Mutating an antibody Fv against a MerR family regulator

A glutamate on a short loop is the most distinctive residue of this site, with a methionine and a phenylalanine just before it at the end of a helix. The target is a MerR family transcriptional regulator from Bacteroidota, and the binder is an antibody Fv. All structures and binding effects here come from computational models of the complex, not from measurements.

Target sequence: MSVSEKEETKKLFFTISEVSEMFELNASTLRFWEKEFELLKPSKNKKGNRTFTQKDIDYISKIVELVKQKGFTIQGAKEQLKKGGTGTQTLSNTAEVIAKLHSIKNKLIDLKDKI

Starting Fv: VH: QVQLTESGPGLVAPSQSLSITCTVSGFSLTDHFIHWVRQPPGKGLEWLVVILSDGNTRYNSALKSRLSISKDNSKSQVFLKMNSLQTDDTAMYYCARSGLDSYWGQGTTLTVSS VL: DIELTQSPATLSVTPGDSVSLSCRASQSIFYFLHWYQQKSHESPRLLIKYASSLESGIPSRFSGSGSGTDFTLSINSVETEDFGMYFCQQSYSSPRTFGGGTKLEIK

The two are predicted to dock like this:
């Protein structure tokens, strides 16, 4: 039984352009996140071009969720992902950051109401 | 105020070529992707092509031999060309900015008829 | 190409009802699924991005859920302005594809 070519050529690697399209992010943003997030380390091929695996894409999706959907700063997202993404936190620094952000958010809401 | 506006010829004869322009305002083409999508009357949406912020392109493979896309960042314009038009190319043609903060033009109707 | 199958094709409801619209992908697209609304003679309007993220300016009665192959758009307490067509669209791989749509109509 020959294995169908439609099953055996599952795409394993993605270019930076493909990843940019998936997330609608500029390649410059992806390169910046590569520098900021230690676990985002796509390999480079023989020509020096970045190649992303599904694991890299999954990690980027977690960054997108934290930064774009939940409003974390880059630093806050780094701290969350360093804990392994379980959602459980030791809260000393995180609680202080959240309290400061909440205070800033309330001040911004007050300012917005003055429009 | 982000705006996209399509302009095109409206009516074209079969076998001729189409050129549609998307003029954008409120943002830079160097920072965003522009998609072209068409919708035949009473039918669903068909993705045609994207031009990325850096100028790289991706085409619908079924239409690639007849499509080309380019842009002029300084004029804030994106150009779609389609060759060898047939009557089933009759549709509303939209340009749109990316899915993260999606903005669509109002569309321009293309009718391909003798 | 990744095929998106929307169901039902038509959903007839009374304002105030809560509804769910389904989109099924022919292979896993993780969360790279977006929901659009299109009213008669208008351009599509993005409602939900990345399966569950509500677009700015969209009422909170809209929500999205799902991952992998099965996705749901939910509308809690349908309002009269919600009637129209709903499309899902995937951005996981090229070419981008749309579902065939679900018509939400007044009963």
């Amino acid at each position: 039984m020959s294995v169908s070519e439609k099953e055996e050529t599952k795409k394993l690697f993605f270019t930076i352009s493909e990843v940019s399209e998936m997330f609608e992010l500029n390649a410059s943003t992806l390169r910046f996140w590569e520098k900021e997030f230690e676990l985002l380390k796509p390999s480079k091929n023989k020509k020096g071009n970045r190649t992303f695996t599904q694991k890299d894409i999954d990690y980027i999706s977690k960054i997108v969720e934290l930064v774009k959907q939940k409003g974390f700063t880059i630093q806050g997202a780094k701290e969350q992902l360093k804990k392994g993404g379980t959602g459980t936190q030791t809260l000393s620094n995180t609680a202080e950051v959240i309290a400061k952000l909440h205070s800033i958010k309330n001040k911004l809401i007050d300012l917005k109401d003055k429009i | 105020q982000v705006q996209l506006t399509e302009s095109g010829p409206g009516l074209v004869a079969p076998s001729q070529s189409l050129s549609i322009t998307c003029t954008v305002s409120g943002f830079s083409l160097t920072d965003h992707f522009i998609h072209w999508v068409r919708q035949p009357p009473g039918k669903g949406l068909e993705w045609l092509v994207v031009i990325l912020s850096d100028g790289n392109t991706r085409y619908n493979s079924a239409l690639k031999s007849r499509l080309s896309i380019s842009k002029d960042n300084s004029k804030s314009q994106v150009f779609l060309k389609m060759n060898s038009l047939q009557t089933d190319d009759t549709a509303m043609y939209y340009c749109a900015r990316s899915g993260l903060d999606s903005y669509w033009g109002q569309g321009t109707t293309l009718t391909v008829s003798s | 190409d990744i095929e998106l199958t929307q169901s039902p094709a038509t959903l007839s409801v009374t304002p105030g009802d809560s509804v769910s619209l389904s989109c099924r992908a022919s292979q896993s697209i993780f969360y790279f699924l977006h929901w659009y609304q299109q009213k008669s003679h208008e351009s599509p309007r993005l409602l939900i991005k990345y399966a569950s993220s509500l677009e700015s300016g969209i009422p909170s009665r809209f929500s999205g859920s799902g991952s992998g192959t099965d996705f749901t758009l939910s509308i809690n307490s349908v309002e009269t302005e919600d009637f129209g067509m709903y499309f899902c669209q995937q951005s996981y791989s090229s070419p981008r594809t749309f579902g065939g749509g679900t018509k939400l109509e007044i009963k």

Numbering runs sequentially along each chain, without an antibody scheme. Binder residues carry a VH or VL label, and unlabelled residues are the target's. The loop glutamate, Glu24, starts out against VH Phe33, VH His35, VH Ser98 and VL Arg96. Each mutant is compared with the parent sequence, meaning the best design so far.

The first mutant has tyrosine in place of VH His35, which hydrogen bonds to Glu24. Predicted binding is unchanged, so histidine stays. In a shifted pose, the tyrosine bonds to and rests against Glu24, and the VH Gly99 backbone adds a bond to it. The two arrangements seem to serve the carboxylate about equally.

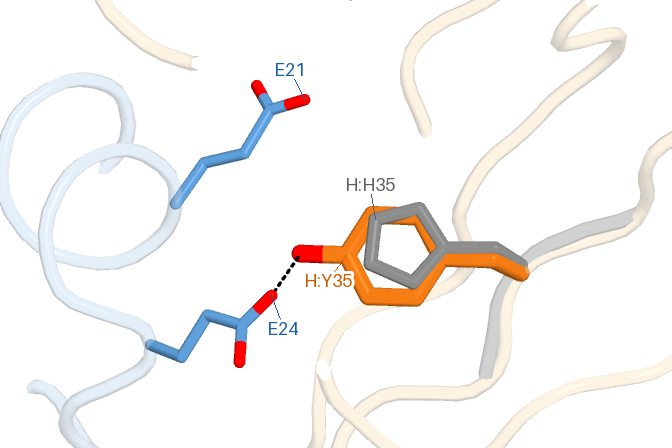
Tyrosine (orange) in place of VH His35 (gray, overlaid on the new pose), with target Glu21 and Glu24 in blue. Here and below, any dashes link polar atoms that lie close in one sampled model; the text follows the consensus of the predictions, so the two can differ.

Next comes serine in place of VH Gly99, a CDR-H3 residue that only grazes Glu24. Predicted affinity holds level, and glycine is retained. The serine also just brushes Glu24, so its hydroxyl apparently finds nothing useful to do.

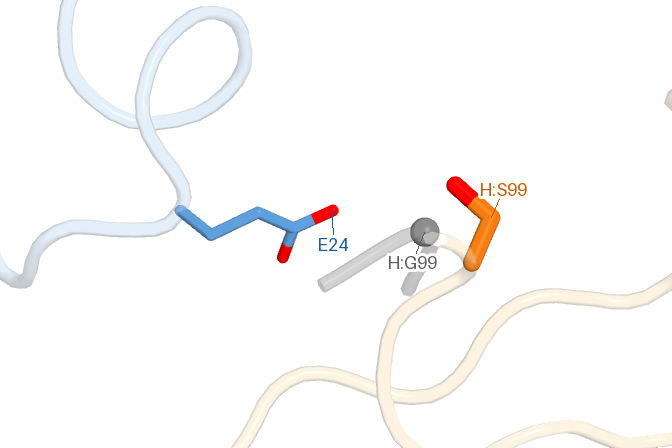
Serine in place of VH Gly99, with Glu24.

A double mutant puts arginine in place of VH Ser53, which hydrogen bonds to Asn26, and threonine in place of VL Tyr92, which lies on Met22 and bonds to Gln54. Predicted binding is reduced. The arginine keeps the Asn26 bond and adds bonds to Ser20 and the Leu25 backbone, but the threonine hardly reaches Met22. Losing the ring may outweigh the new bonds, though either mutation could be responsible.

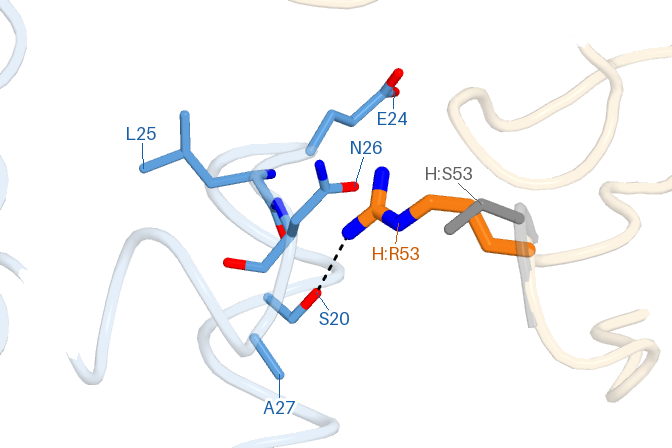
Arginine in place of VH Ser53, overlaid, with Ser20, Leu25 and Asn26.

Serine in place of VL Phe32 changes a residue that sits against Met22, Phe23 and Ile57. Predicted affinity decreases. The serine makes no lasting contact, the pose shifts, and VL Tyr31 no longer rests on Ser61. This hydrophobic patch probably needs a large nonpolar side chain to cover it.

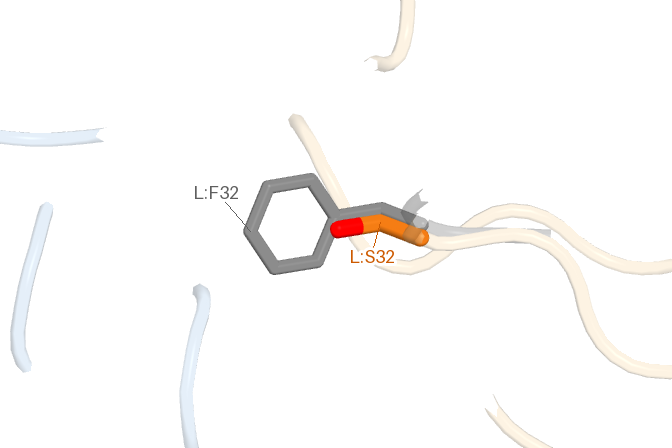
Serine in place of VL Phe32, overlaid, with no target residue near enough to draw.

Another pair is arginine in place of VH Leu52, which touches Ser17, and phenylalanine in place of VL Tyr31, which touches and hydrogen bonds to Ser61. Predicted binding is improved, and this becomes the parent sequence. With a shift in pose, the arginine bonds to the Ser17 side chain and backbone and forms a salt bridge with Glu21, while the phenylalanine lies against Phe23 and Ser61. Both charge pairing and nonpolar burial are plausible reasons, and this mutant cannot separate them.

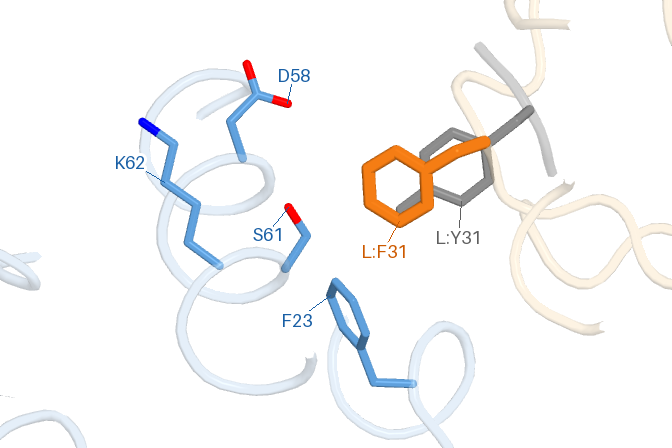
Phenylalanine in place of VL Tyr31, with Phe23, Asp58, Ser61 and Lys62.

Glutamate in place of that VL Phe31 is then combined with isoleucine in place of VL Tyr50. Both rings touch Phe23, and the tyrosine also bonds to its backbone. Predicted affinity decreases sharply. The Fv adopts a different pose, with the glutamate against Ile104 and the isoleucine against Val97. Removing both rings and bringing a charge to a nonpolar patch likely undermines the original fit.

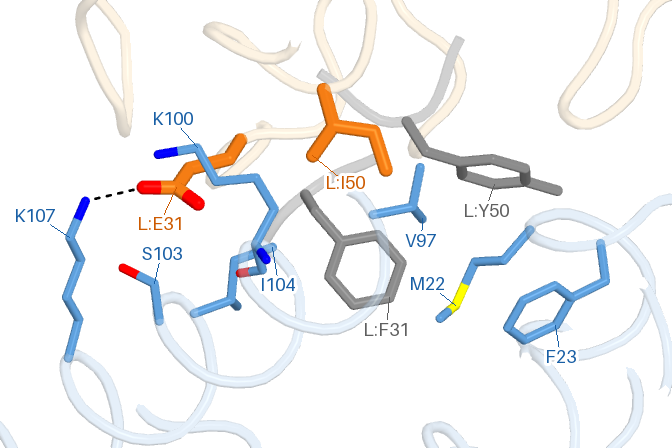
Glutamate and isoleucine in place of VL Phe31 and VL Tyr50, with Met22, Phe23, Val97 and Ile104.

Now take tyrosine in place of VH Arg52, the partner of Ser17 and Glu21. Predicted binding is essentially unchanged, and arginine stays. The tyrosine only skims the target, but the pose shifts so that VH Phe33 and VH Asp54 meet Asn26 and VH Arg58 lies against Glu21. These neighbours may compensate, making the lost salt bridge dispensable.

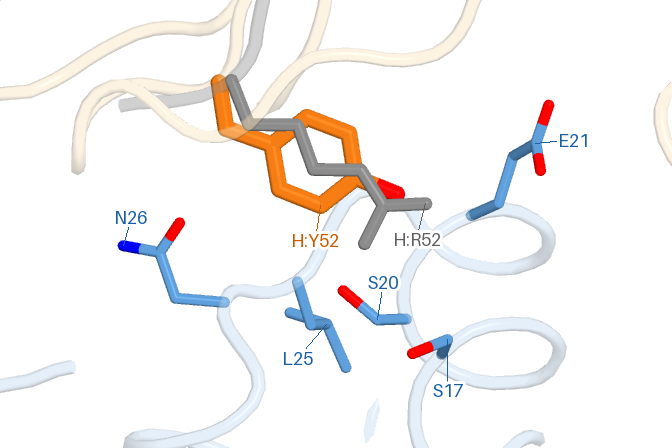
Tyrosine in place of VH Arg52, overlaid, with Ser17, Ser20, Glu21 and Asn26.

In CDR-H3, leucine goes in place of VH Ser98, which rests against Glu24. Predicted affinity increases, and the leucine joins the parent sequence. It makes only glancing contact with Glu24, and VL Arg96 loses its close packing there, so the contacts do not explain the gain. An effect on the loop's shape is one possibility.

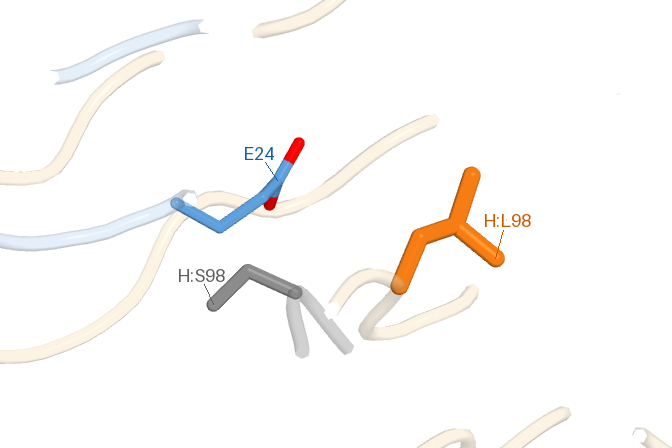
Leucine in place of VH Ser98, overlaid, with Glu24.

Asparagine in place of VL Ser91 alters a hydrogen bond partner of the Met22 backbone. The result is reduced predicted binding. The asparagine bonds to the backbones of Glu21 and Met22, but VH His35 loses packing against Glu24, VL Phe30 leaves Phe14, and VL Ser94 loses its bond to Glu21. Fitting the larger side chain seems to disturb the surrounding interface.

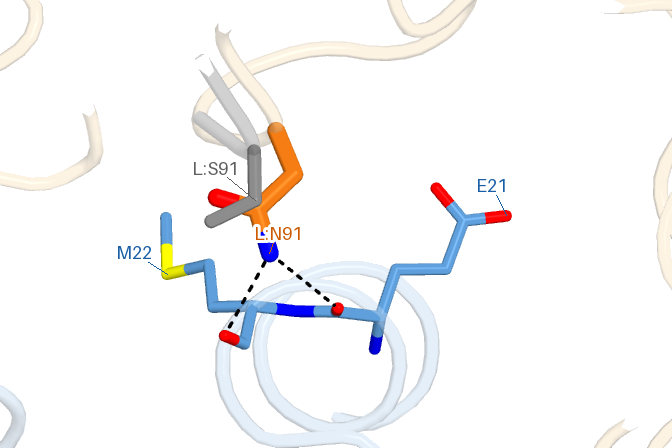
Asparagine in place of VL Ser91, with Glu21 and Met22.

The next mutant has histidine in place of VH Phe33, whose ring covers Ser20 and Glu24. Predicted binding is greatly reduced. The histidine touches Glu24 and Asn26 and bonds to the Leu25 backbone. Asn26 trades its bond with VH Ser53 for one with the VH Asp31 backbone, and VL Phe30 leaves Phe14. New polar bonds appear to be a poor substitute for the nonpolar ring.

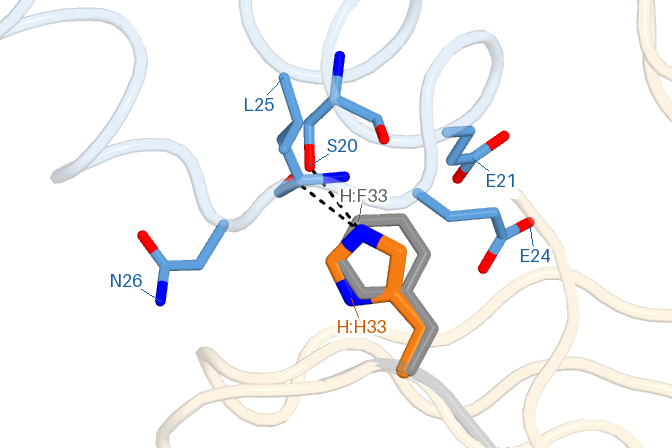
Histidine in place of VH Phe33, overlaid, with Ser20, Glu24, Leu25 and Asn26.

With valine in place of VL Phe30, which spans Phe14, Gln54 and Ile57, predicted affinity decreases. Only the Gln54 contact survives. Valine is hydrophobic too, but presumably too short to bridge these separate parts of the target.

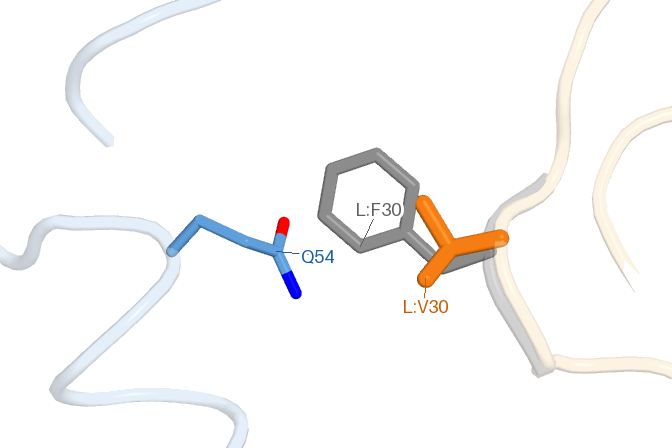
Valine in place of VL Phe30, overlaid, with Gln54.

Aspartate in place of VH Ser53 revisits the hydrogen bond to Asn26. Predicted binding is reduced. The bond persists, while across the interface VL Phe30 loses Phe14. The local contacts give no clear reason, although an added negative charge may be unwelcome near this acidic stretch.

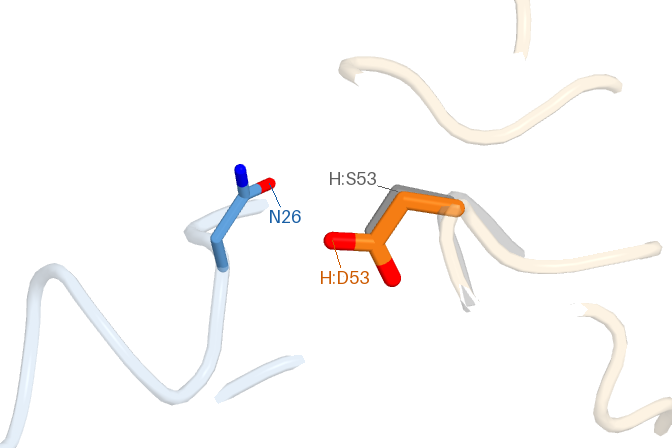
Aspartate in place of VH Ser53, with Asn26.

Glutamate in place of VH Gly26 changes a CDR-H1 position with no stable target contact. Predicted affinity decreases. The glutamate has no stable contact either, so the cause is probably indirect. Glycine allows backbone angles that other residues disfavor, and the loop may rely on that.

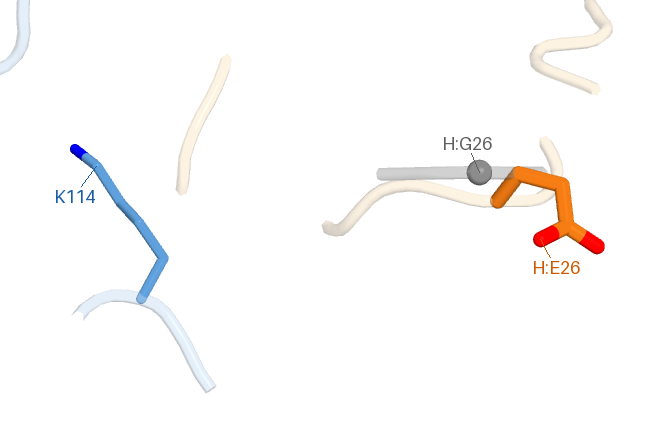
Glutamate in place of VH Gly26, with Lys114.

Histidine then goes in place of VH Arg52, which in this parent sequence bonds to Ser17 and Ser20 and pairs with Glu21. Predicted affinity stays about the same, so arginine remains. The histidine touches Ser17 and hydrogen bonds to Glu21. Elsewhere, gains such as a bond from VL Tyr92 to Gln54 accompany losses such as the VL Ser94 bond to Glu21. The position seems to accept quite different side chains.

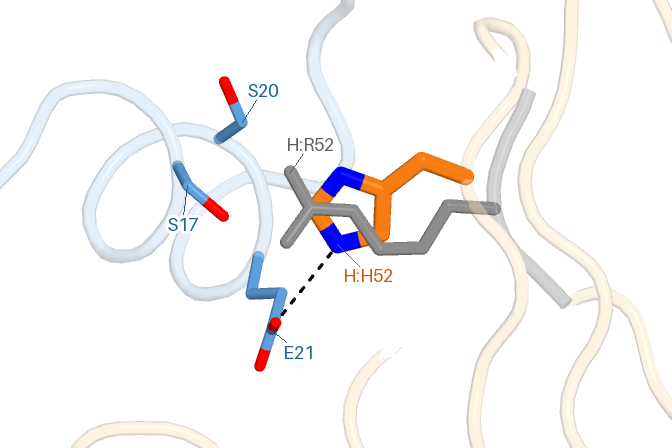
Histidine in place of VH Arg52, with Ser17, Ser20 and Glu21.

One mutant carries glutamate in place of both VH Leu98, which grazes Glu24, and VL Arg96, which forms salt bridges with Glu21 and Glu24. Predicted affinity decreases steeply. The modelled complex is too uncertain for new contacts to be read. Repulsion is the likely cause, since acids are introduced beside the target's glutamates just as a positive partner is removed, but each mutation's share is unknown.

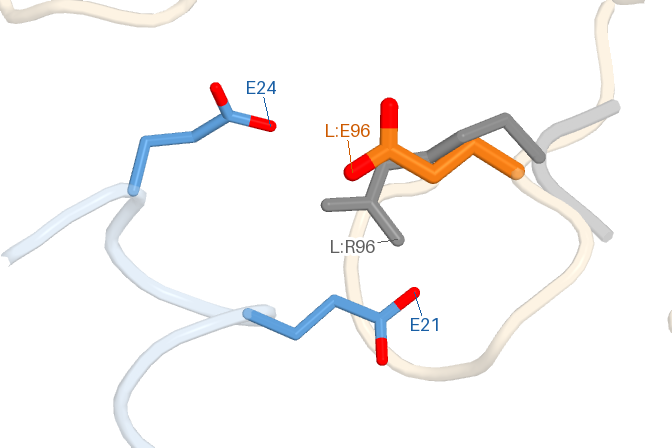
Glutamate in place of VL Arg96, laid onto the parent pose, with Glu21 and Glu24.

Consider tryptophan in place of VL Tyr92, which now rests on Phe14 and Met22. Predicted binding is strongly reduced. The tryptophan keeps both contacts and reaches Ile57, and VH Arg58 gains packing against Glu21, while VL Phe30 loses Phe14. The bigger ring may crowd its neighbour, but the contacts hardly account for so large a drop.

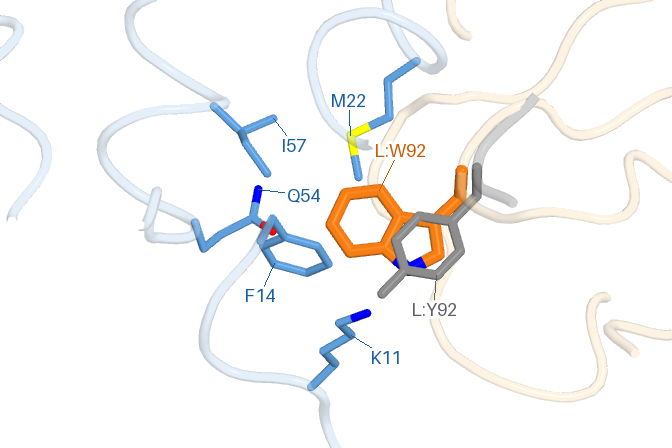
Tryptophan in place of VL Tyr92, with Phe14, Met22, Gln54 and Ile57.

Arginine in place of VH Ser53, the Asn26 partner, returns alongside alanine in place of VH Leu98, at the fringe of Glu24. There is a large decrease in predicted affinity. The arginine bonds to and lies against Asn26, and the alanine still skims Glu24, but VL Phe30 loses Phe14 and VL Ser94 loses its Glu21 bond. This fits a preference for serine at one position and leucine at the other, without isolating either.

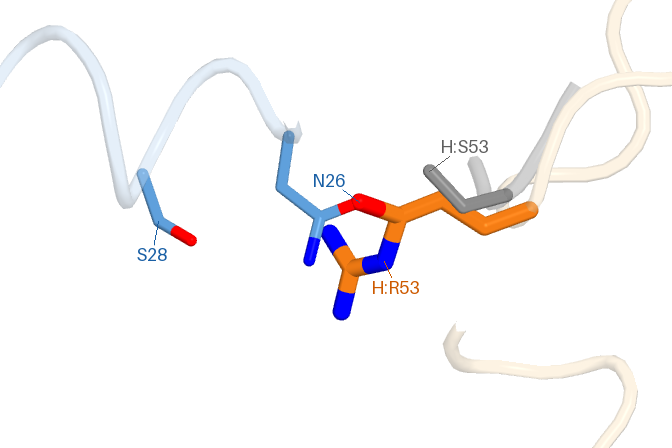
Arginine in place of VH Ser53, with Asn26 and Ser28.

Phenylalanine in place of VH Leu100 changes the CDR-H3 residue that leans on Val64 and Lys68. Predicted binding is improved, and the mutation is kept. The ring holds both contacts and extends to Gln69, probably covering more of the valine and the nonpolar stems of the longer side chains on this helix.

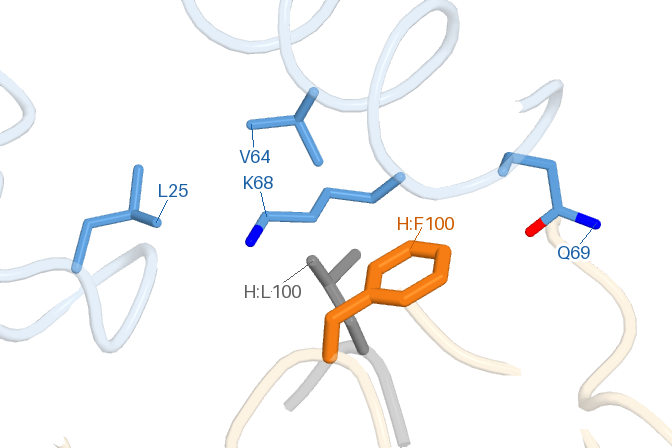
Phenylalanine in place of VH Leu100, with Leu25, Val64, Lys68 and Gln69.

That mutant is the best design overall, with predicted binding greatly improved over the start. It carries VH Arg52, VH Leu98, VH Phe100 and VL Phe31.

Final Fv: VH: QVQLTESGPGLVAPSQSLSITCTVSGFSLTDHFIHWVRQPPGKGLEWLVVIRSDGNTRYNSALKSRLSISKDNSKSQVFLKMNSLQTDDTAMYYCARLGFDSYWGQGTTLTVSS VL: DIELTQSPATLSVTPGDSVSLSCRASQSIFFFLHWYQQKSHESPRLLIKYASSLESGIPSRFSGSGSGTDFTLSINSVETEDFGMYFCQQSYSSPRTFGGGTKLEIK

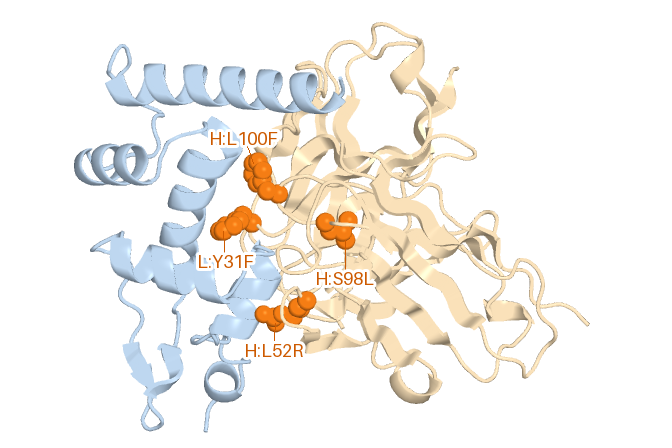
The final complex, with the target pale blue, the binder pale orange and the changed side chains as orange spheres.

Against this target, the predictions favor aromatic cover for Phe14, Met22, Phe23 and Ile57, supplied by VL Phe30, VL Phe31, VL Phe32, VL Tyr50 and VL Tyr92. They also favor phenylalanine at VH 33, over Ser20 and Glu24, and at VH 100, against Val64, Lys68 and Gln69. The acids Glu21 and Glu24 are best met by positive charges and hydrogen bond donors, here VL Arg96, VH Arg58, VH His35 and VL Ser94. Small serines suit VH 53 and VL 91, and leucine is preferred at VH 98 despite little direct contact. There is latitude at VH 35 for histidine or tyrosine, and at VH 52 for arginine, tyrosine or histidine.

The predictions argue against shrinking the VL aromatics, enlarging VL 92 to tryptophan, putting histidine at VH 33 or glutamate at VH 26, and adding acids near the target's glutamates. An extra hydrogen bond is not enough reason to keep a mutation, since several mutants gain one while losing contacts elsewhere, and their predicted affinity decreases.